A minibinder series against DinB

The target is the damage-inducible protein DinB from Acidobacteriota.

Target sequence: MTLREFYLQRRQAEFPVFMRVLKAISKDQLNYKPAERSPSAEQLVWTLTTELKSCLDVVIDNKAEWKSVPPPSIDEMLEKFERWSNELTDRVSKMDEEAWNRTAQFYVNGKVVSEQPVGTFLWFILFDAIHHRGQLAAYLRPMGSKVPAIYGPSADEPSKT

Starting binder sequence: MINFSKEEIKAKKELLRLFEEVLKDRSKKNLKKFLKKVDESEFRKRYFFFWFRNFLIEEIRKS

Modelled complex:
Amino acid sequence: MTLREFYLQRRQAEFPVFMRVLKAISKDQLNYKPAERSPSAEQLVWTLTTELKSCLDVVIDNKAEWKSVPPPSIDEMLEKFERWSNELTDRVSKMDEEAWNRTAQFYVNGKVVSEQPVGTFLWFILFDAIHHRGQLAAYLRPMGSKVPAIYGPSADEPSKT
Amino acid sequence: MINFSKEEIKAKKELLRLFEEVLKDRSKKNLKKFLKKVDESEFRKRYFFFWFRNFLIEEIRKS
């Protein structure tokens, strides 16, 4: 299988885990952070959501720009996350290898900060998203939320006891 | 936002390259190359790379 095909398999496997963690967050706990210099739960949710928008921009336009925009409501962030995740998976499933390997550019403050194939961006952002999901999941118990299963007994091998 | 240093980008690209070789040829040699690189990298401590490494170990056991 190709990296694009494996990326699609990973997105399909990871999506319900993302949704379980995001749905465990309550509106009255959004400002929680474990330490002064840690991101808040709200900031982590918004990072996960805006990362999907960056992926879509890369896939559609071969470029994305990071802009600091205040987070909307938690309900809106979750709606965007689900909708953009589903759209991203659909678009990647329809890509050929030429589009997957086409160069894309990432801008911050009008300057190119990264120039990579589309597929490299998508993989890097998926790595980052799973890291931030792990951070957010670690917040849930201190926030008084029930911690959903992420990889137990094995998200990648569901036949394990 | 994703903020990767040039060094981190280079390291992640090499990991992806080694994993692509595994997808093309799942030999023990290629799997061991990839796993060694993961274990030597700053990424071994990140939750995703730990789980991804364990997935590949299970694939070796199946072959």
């Amino acid at each position: 299988m190709t990296l694009r095909e494996f990326y699609l398999q990973r997105r399909q496997a990871e999506f319900p885990v993302f949704m379980r963690v995001l749905k465990a967050i309550s509106k009255d706990q959004l400002n929680y952070k474990p330490a002064e210099r840690s991101p808040s739960a709200e900031q982590l949710v918004w990072t996960l959501t805006t990362e999907l928008k960056s992926c879509l921009d890369v896939v559609i336009d071969n470029k994305a720009e990071w802009k600091s925009v205040p987070p909307p409501s938690i309900d809106e962030m979750l709606e965007k996350f689900e909708r953009w995740s589903n759209e991203l998976t659909d678009r990647v499933s329809k890509m050929d290898e030429e589009a997957w390997n086409r160069t894309a550019q990432f801008y911050v403050n009008g300057k190119v900060v990264s120039e990579q194939p589309v597929g490299t961006f998508l993989w890097f952002i998926l790595f980052d998203a799973i890291h931030h999901r792990g951070q957010l999941a670690a917040y849930l118990r201190p926030m008084g939320s029930k911690v959903p299963a992420i990889y137990g007994p094995s998200a990648d091998e569901p036949s394990k006891t | 936002m994703i903020n990767f240093s040039k060094e981190e980008i280079k390291a992640k690209k090499e990991l992806l390259r080694l994993f692509e070789e595994v997808l093309k040829d799942r030999s023990k040699k290629n799997l061991k190359k990839f796993l060694k690189k993961v274990d030597e990298s700053e990424f071994r401590k990140r939750y995703f790379f730990f789980w991804f490494r364990n997935f590949l170990i299970e694939e070796i056991r199946k072959s």

All structures and outcomes described here come from computational prediction, and none has been confirmed by experiment.

Variant 1. With I2R and K62S in the binder, predicted affinity falls, and the starting design remains the incumbent, the best so far. Binder Ile2, in the N-terminal loop, originally rests against target Glu51 and Ile125, while binder Lys62 in helix 3 has no stable partner. The variant cannot be placed reliably on the target. Putting a charge into a partly hydrophobic site is a plausible cause, but the two substitutions are not separated.

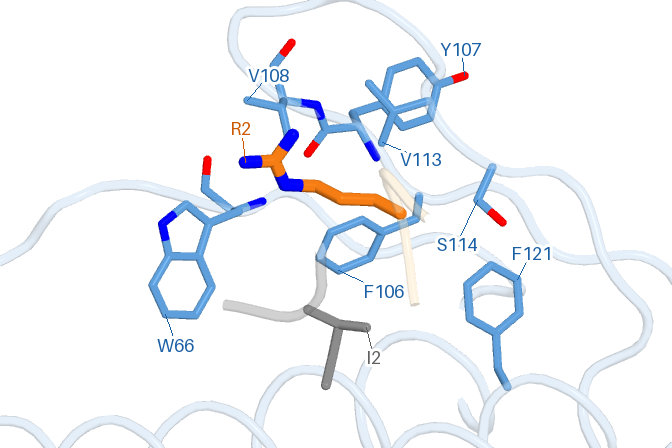
I2R laid onto the earlier pose near target Trp66, Phe106 and Phe121, with the old side chain gray, the new one orange and target residues blue. These views use one predicted model apiece and draw its polar contacts as dashes; some don't hold up in repeat predictions, and the text doesn't count them.

Variant 2. Y47S and F48Y, both in helix 3, are predicted to boost binding greatly, and both are carried forward. Binder Tyr47 lies against target Tyr151, whereas the smaller serine only grazes target Ile130. At position 48, tyrosine keeps the aromatic contact with target Phe127. Elsewhere, binder Ile2, Leu16 and Trp51 gain contacts with target Phe121, Leu3 and Leu126, respectively. The pair may let the whole binding face settle more snugly, though neither substitution can be credited alone.

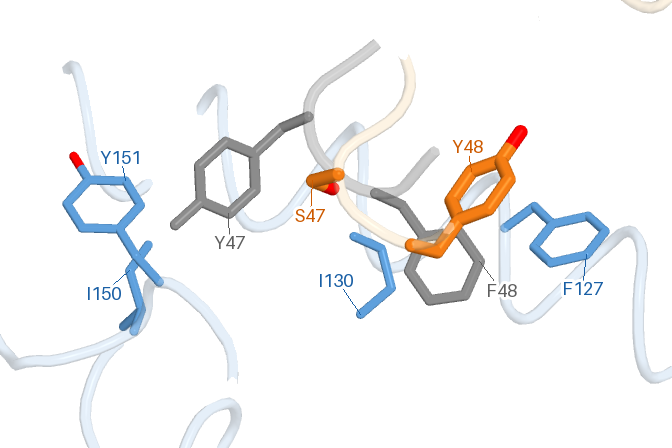
Y47S and F48Y beside target Phe127, Ile130 and Tyr151.

Variant 3. N54D leaves predicted affinity about the same, so the incumbent stays. Neither asparagine nor aspartate at this helix 3 position makes a lasting contact with the target, which probably explains why the added negative charge matters so little.

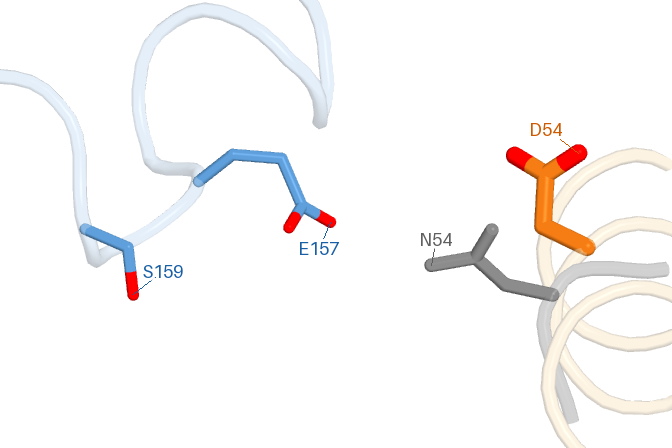
N54D with target Glu157 and Ser159.

Variant 4. M1R together with F50V is predicted to diminish binding, and the pair is dropped. At the binder's N-terminus, methionine's contact with target Trp66 gives way to a backbone hydrogen bond with target Asp128. Position 50 in helix 3 has no consistent partner in either form. Binder Lys13, Leu16 and Trp51 lose their packing against target Gln116, Leu3 and Trp123, respectively, so the new bond apparently fails to repay the lost packing.

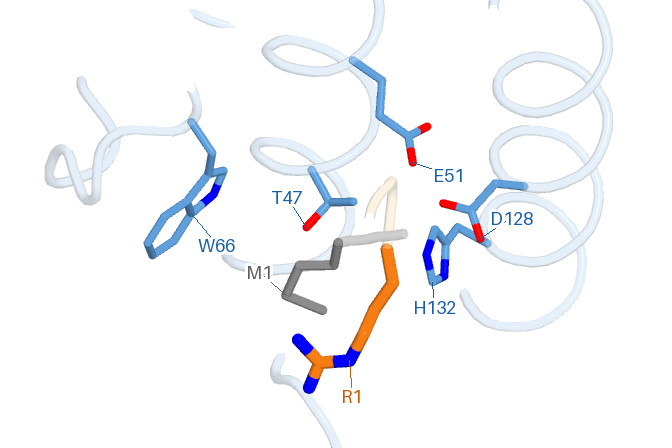
M1R among target Glu51, Trp66, Asp128 and His132.

Variant 5. Under Y48V, predicted affinity falls, and the incumbent keeps Tyr48. Valine still meets target Phe127 and even adds target Ile130. A short, branched side chain probably cannot replace the broad surface that an aromatic ring offers to a phenylalanine. Touching more residues does not necessarily mean fitting them better.

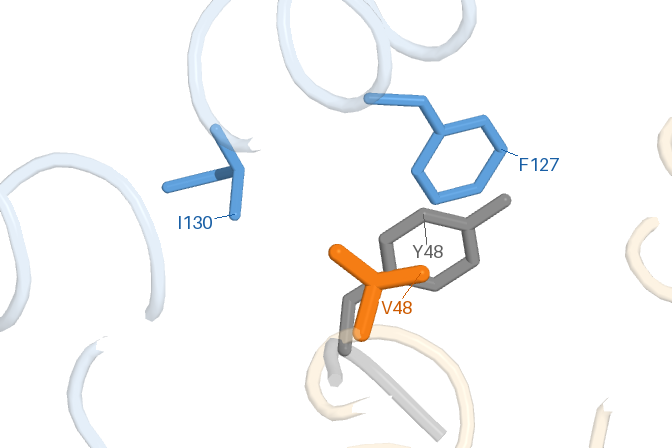
Y48V next to target Phe127 and Ile130.

Variant 6. R53K and N54M, neighbours in helix 3, lower predicted affinity and are not kept. Neither position holds on to the target before or after, yet the binder shifts. Its Trp51 loses a hydrogen bond to target Glu14 and contact with target Arg10, which now meets binder Phe55. Binder Leu16 trades target Leu3 for Thr120. These rearrangements may account for the decline, but the contacts do not show how the substitutions cause them.

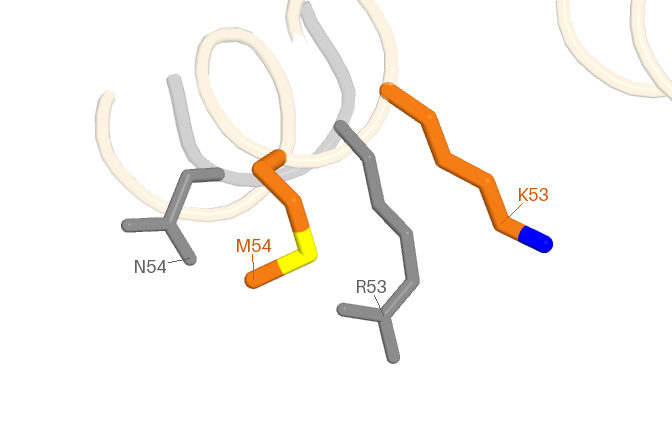
R53K and N54M, with the old binder laid onto the new pose and no target residue near enough to draw.

Variant 7. With F34V, predicted affinity rises sharply, and this variant becomes the incumbent. Position 34 lies in helix 2 and has no persistent target contact with either side chain. The pose shifts, bringing binder Leu15 onto target Phe127 and binder Asn3 onto target Val113. There are apparent costs too: binder Glu8 approaches the like-charged target Asp128, while binder Lys13 and Ile2 let go of target Gln116 and Phe121, respectively. The benefit seems indirect, perhaps arising from how the binder's own helices fit together.

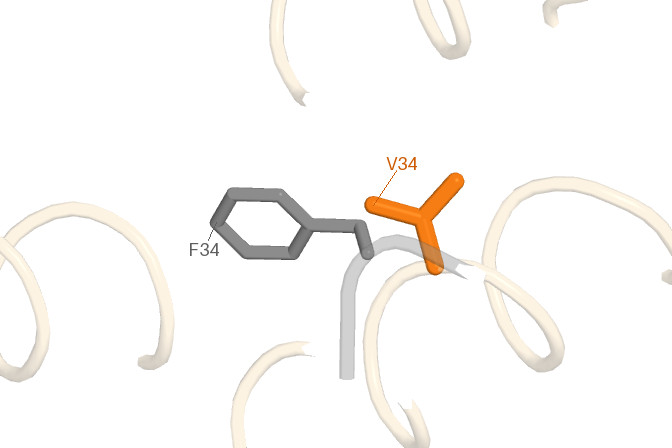
F34V, with the old binder laid onto the new pose and no target residue within drawing range.

Variant 8. L15N is predicted to diminish binding severely, so Leu15 stays in helix 1. Asparagine still reaches target Phe127, but presents a polar amide where leucine offers hydrocarbon. Neighbouring binder Leu16 loses target Phe124 and Phe127 while gaining Leu3, and binder Asn3 leaves target Val113. A new contact between binder Lys12 and target Asp128 does not compensate. This aromatic patch appears to need a nonpolar partner at position 15.

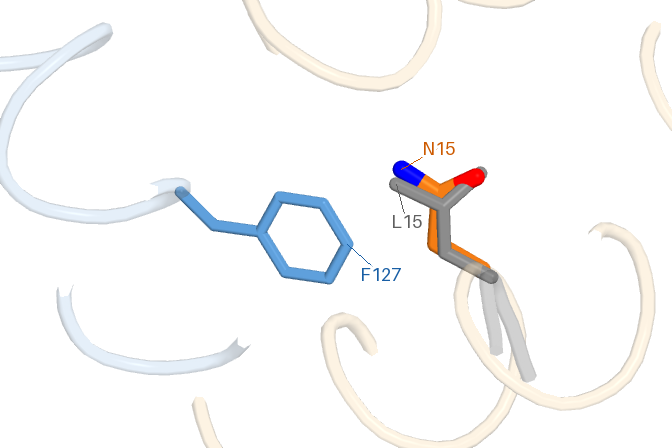
L15N against target Phe127.

Variant 9. After E58M, predicted affinity is essentially unchanged, and the incumbent stands. Binder Glu58, late in helix 3, only brushes target Ser154, and methionine finds no regular partner. Binder Met1 and Ile2 pick up target Trp66 and Phe121, respectively, and binder Glu8 moves away from target Asp128. Those changes look favourable but bring no clear net benefit.

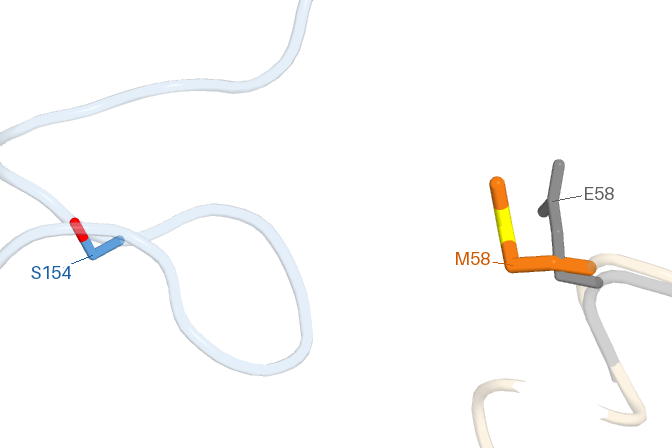
E58M near target Ser154.

Variant 10. When L15R is combined with R26F, predicted affinity falls steeply, and neither is retained. The binder adopts a different pose. Its residue 15 leaves target Phe127 to lie against and hydrogen-bond with target His131. In a binder loop, Arg26's faint contact with target Met1 is replaced by phenylalanine resting on target Leu3. Given variant 8, losing the nonpolar leucine is a likely cause, although R26F may contribute.

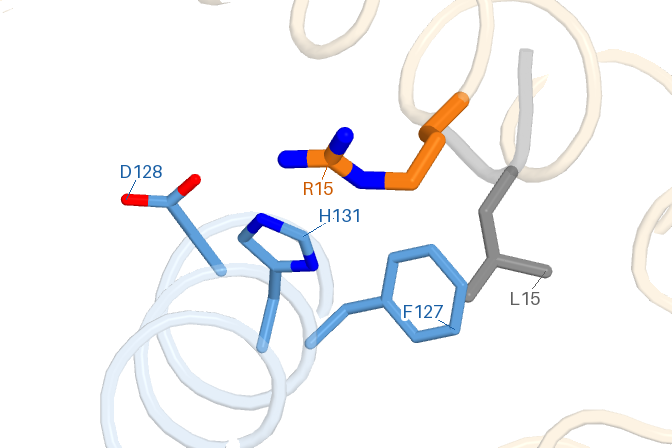
L15R with target Phe127, Asp128 and His131, the old binder laid onto the new pose.

Variant 11. I2V makes little difference to predicted affinity, and Ile2 remains. Valine preserves the loop's contacts with target Phe106 and Ile125 and adds target Phe121. Both side chains are branched and hydrophobic, and the site seems indifferent to the loss of one carbon.

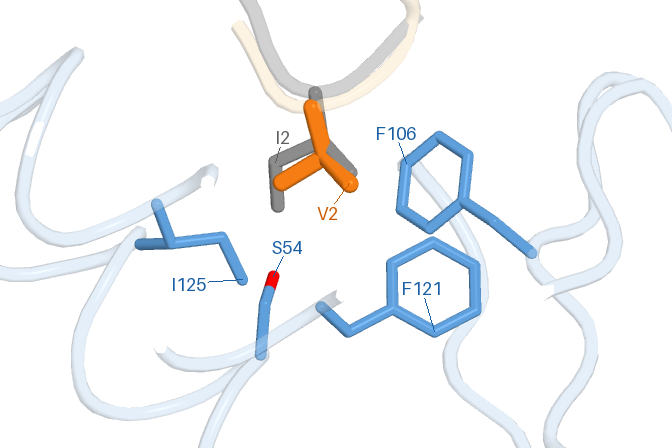
I2V among target Phe106, Phe121 and Ile125.

Variant 12. F19I and F55Y are predicted to boost binding, and both pass into the new incumbent. In helix 1, isoleucine keeps the phenylalanine's contacts with target Phe6, Trp123 and Phe127 but gives up Leu3. Binder Leu16 takes up that target leucine while leaving target Phe124 and Phe127, and binder Lys12 gains target Asp128. In helix 3, Tyr55 retains target Phe6 and Arg10. A smaller residue 19 may ease helix packing, or the tyrosine hydroxyl may suit the polar surroundings of the arginine; the result does not distinguish these.

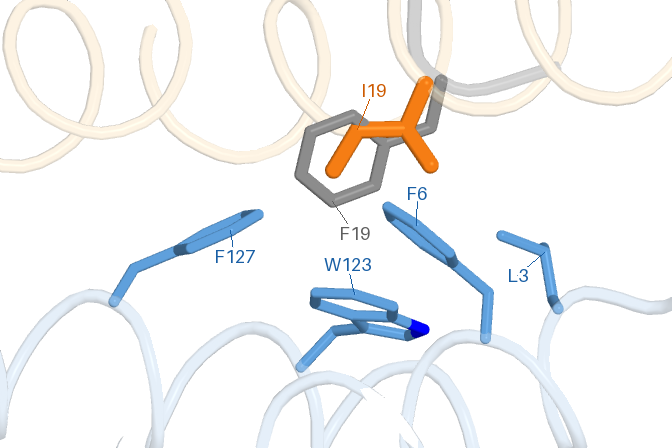
F19I facing target Leu3, Phe6, Trp123 and Phe127.

Variant 13. With L16Y and F50L, predicted affinity holds roughly level, so the incumbent is unchanged. Binder Tyr16 keeps target Leu3 and Trp123 and extends to Thr120 and Phe124. Leucine at position 50 loses the phenylalanine's contact with target Pro153, and binder Trp51 exchanges target Phe127 for Trp123. A gain and a loss may cancel, or both substitutions may be nearly neutral.

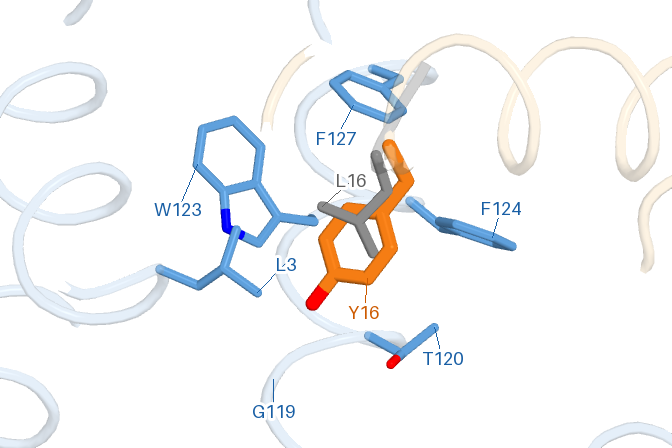
L16Y beside target Leu3, Thr120, Trp123 and Phe124.

Variant 14. Pairing K13H with L16Y produces no appreciable change in predicted binding, and neither is adopted. Histidine lies against target Phe124 just as lysine does, and Tyr16 again adds that ring to its contacts. Binder Phe4 gains target Ile125, while binder Trp51 loses target Phe127. Together with variant 13, this suggests that position 16 has room for an aromatic ring but no evident need for one.

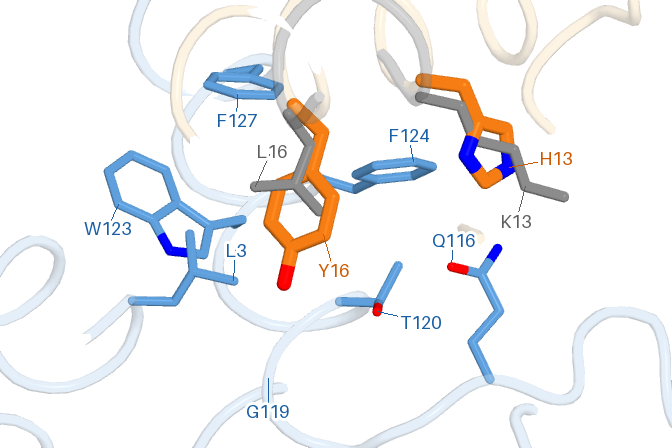
K13H and L16Y with target Leu3, Gln116, Trp123 and Phe124.

Variant 15. E58N is predicted to leave binding much as it is, and the incumbent keeps Glu58. The glutamate now has no stable contact, and asparagine merely skims target Gly152, Pro153 and Ser154. As with methionine earlier, the position seems too peripheral for its chemistry to count.

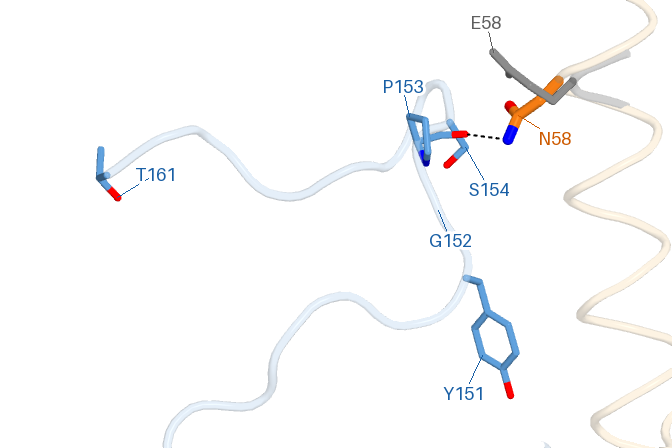
E58N near target Gly152, Pro153 and Ser154.

Variant 16. I2M and L23M give about the same predicted affinity as the incumbent and are set aside. Binder Met2 keeps target Phe106 and Ile125 and stretches to target Glu51, Ser54 and Trp66. In helix 1, Met23 retains target Met1 and Phe6 but loses Leu3. Methionine preserves the hydrophobic character of both positions, which probably explains the tolerance.

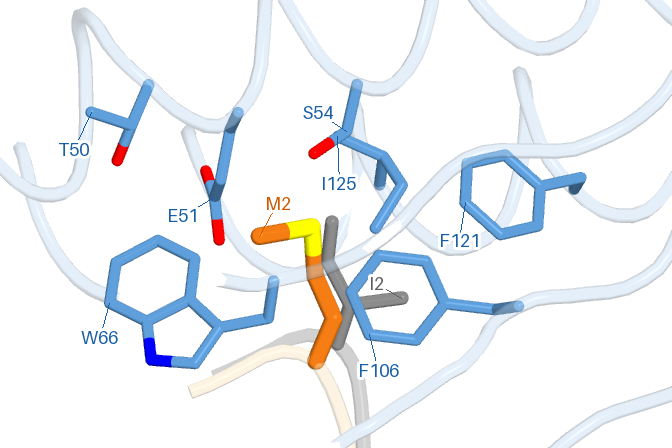
I2M among target Glu51, Ser54, Trp66, Phe106 and Ile125.

Variant 17. With N3F, predicted affinity scarcely moves, so Asn3 stays. This binder loop residue goes from touching target Val113 alone to meeting Trp66, Phe106 and Val108 as well, and binder Phe4 gains target Ile125. The ring looks well matched to this hydrophobic patch, and the contacts do not explain why it brings no advantage.

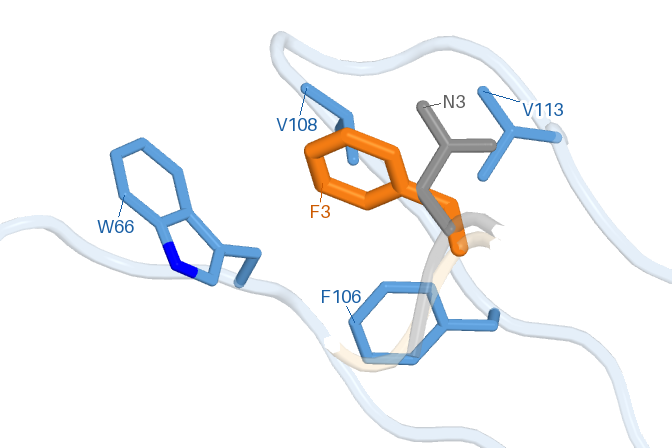
N3F against target Trp66, Phe106, Val108 and Val113.

Variant 18. L23D and N54S are predicted to diminish binding drastically, and both are discarded. In the incumbent, Leu23 nestles among target Met1, Leu3 and Phe6, whereas Asn54 only grazes target Tyr151. No reliable pose emerges for the variant. Aspartate at position 23 is the likelier cause, since burying a carboxylate among nonpolar groups is costly and position 54 tolerates a change in variant 3, but it is not tested alone.

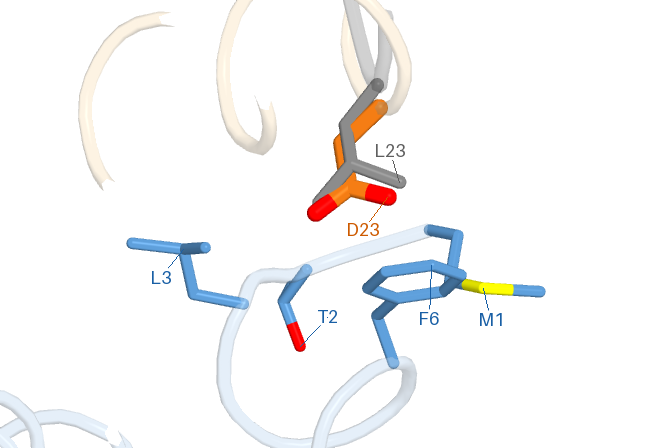
L23D laid onto the earlier pose beside target Met1, Thr2, Leu3 and Phe6.

Variant 19. S47M with N54D leaves predicted affinity about even, and the incumbent holds. Binder Ser47 touches target His131, and the longer methionine adds target Ile130 and Tyr151. Binder residue 54 stays in glancing contact with that tyrosine. Position 47 apparently accommodates a flexible side chain without profiting from its reach.

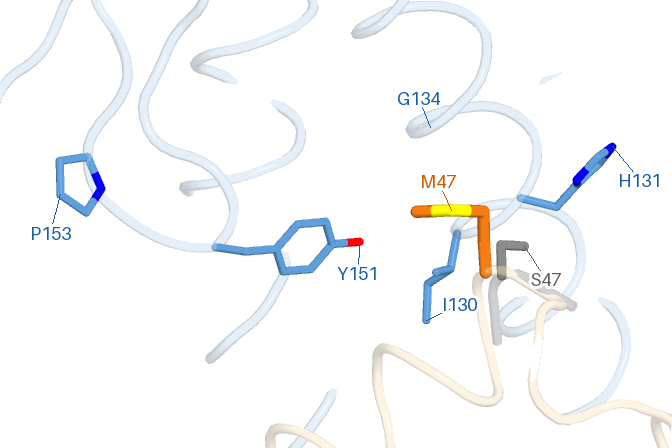
S47M near target Ile130, His131 and Tyr151.

The best design overall is variant 12, which carries F19I, F34V, Y47S, F48Y and F55Y. Its predicted binding is far stronger than that of the starting design, and its interface is modelled with confidence.

Final binder sequence: MINFSKEEIKAKKELLRLIEEVLKDRSKKNLKKVLKKVDESEFRKRSYFFWFRNYLIEEIRKS

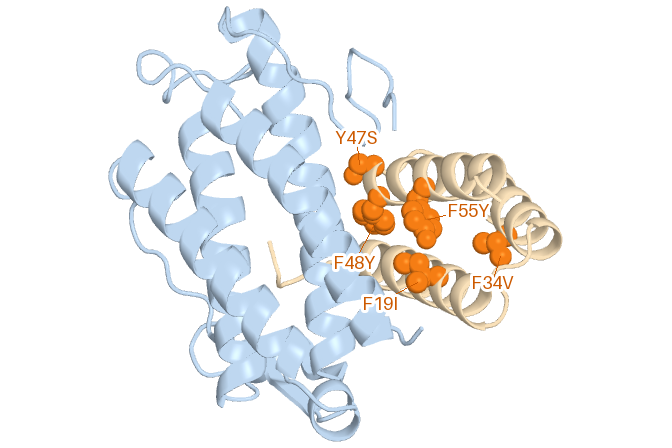
The whole final complex, with the target pale blue, the binder pale orange and side chains that differ from the start as orange spheres.

The predictions favour a binder that covers the target's hydrophobic surface at Leu3, Phe6, Trp123, Phe124 and Phe127. Binder helix 1 does this with aliphatic side chains at Leu15, Leu16, Ile19 and Leu23, flanked by Lys12 and Lys13 against target Phe124. Helix 3 supplies aromatic rings: Tyr48 on target Phe127, Tyr55 on target Phe6 and Arg10, and Trp51, which spans target Phe127, Ile130 and Tyr151 and hydrogen-bonds to target Glu14. The binder's N-terminal loop is suited by a hydrophobic residue 2 against target Phe106 and Ile125, with isoleucine, valine and methionine all acceptable. Serine or methionine serves at binder position 47, and away from the interface valine is strongly favoured over phenylalanine at position 34.

The predictions argue against a polar residue at binder position 15 and against replacing the ring at 48 with valine. Charges at positions 2, 15 and 23 also look harmful, though that evidence comes from paired substitutions. Extra reach at positions 3, 16, 47 or 58 earns little, so preserving the fit of the central nonpolar contacts appears more valuable than adding new ones around them.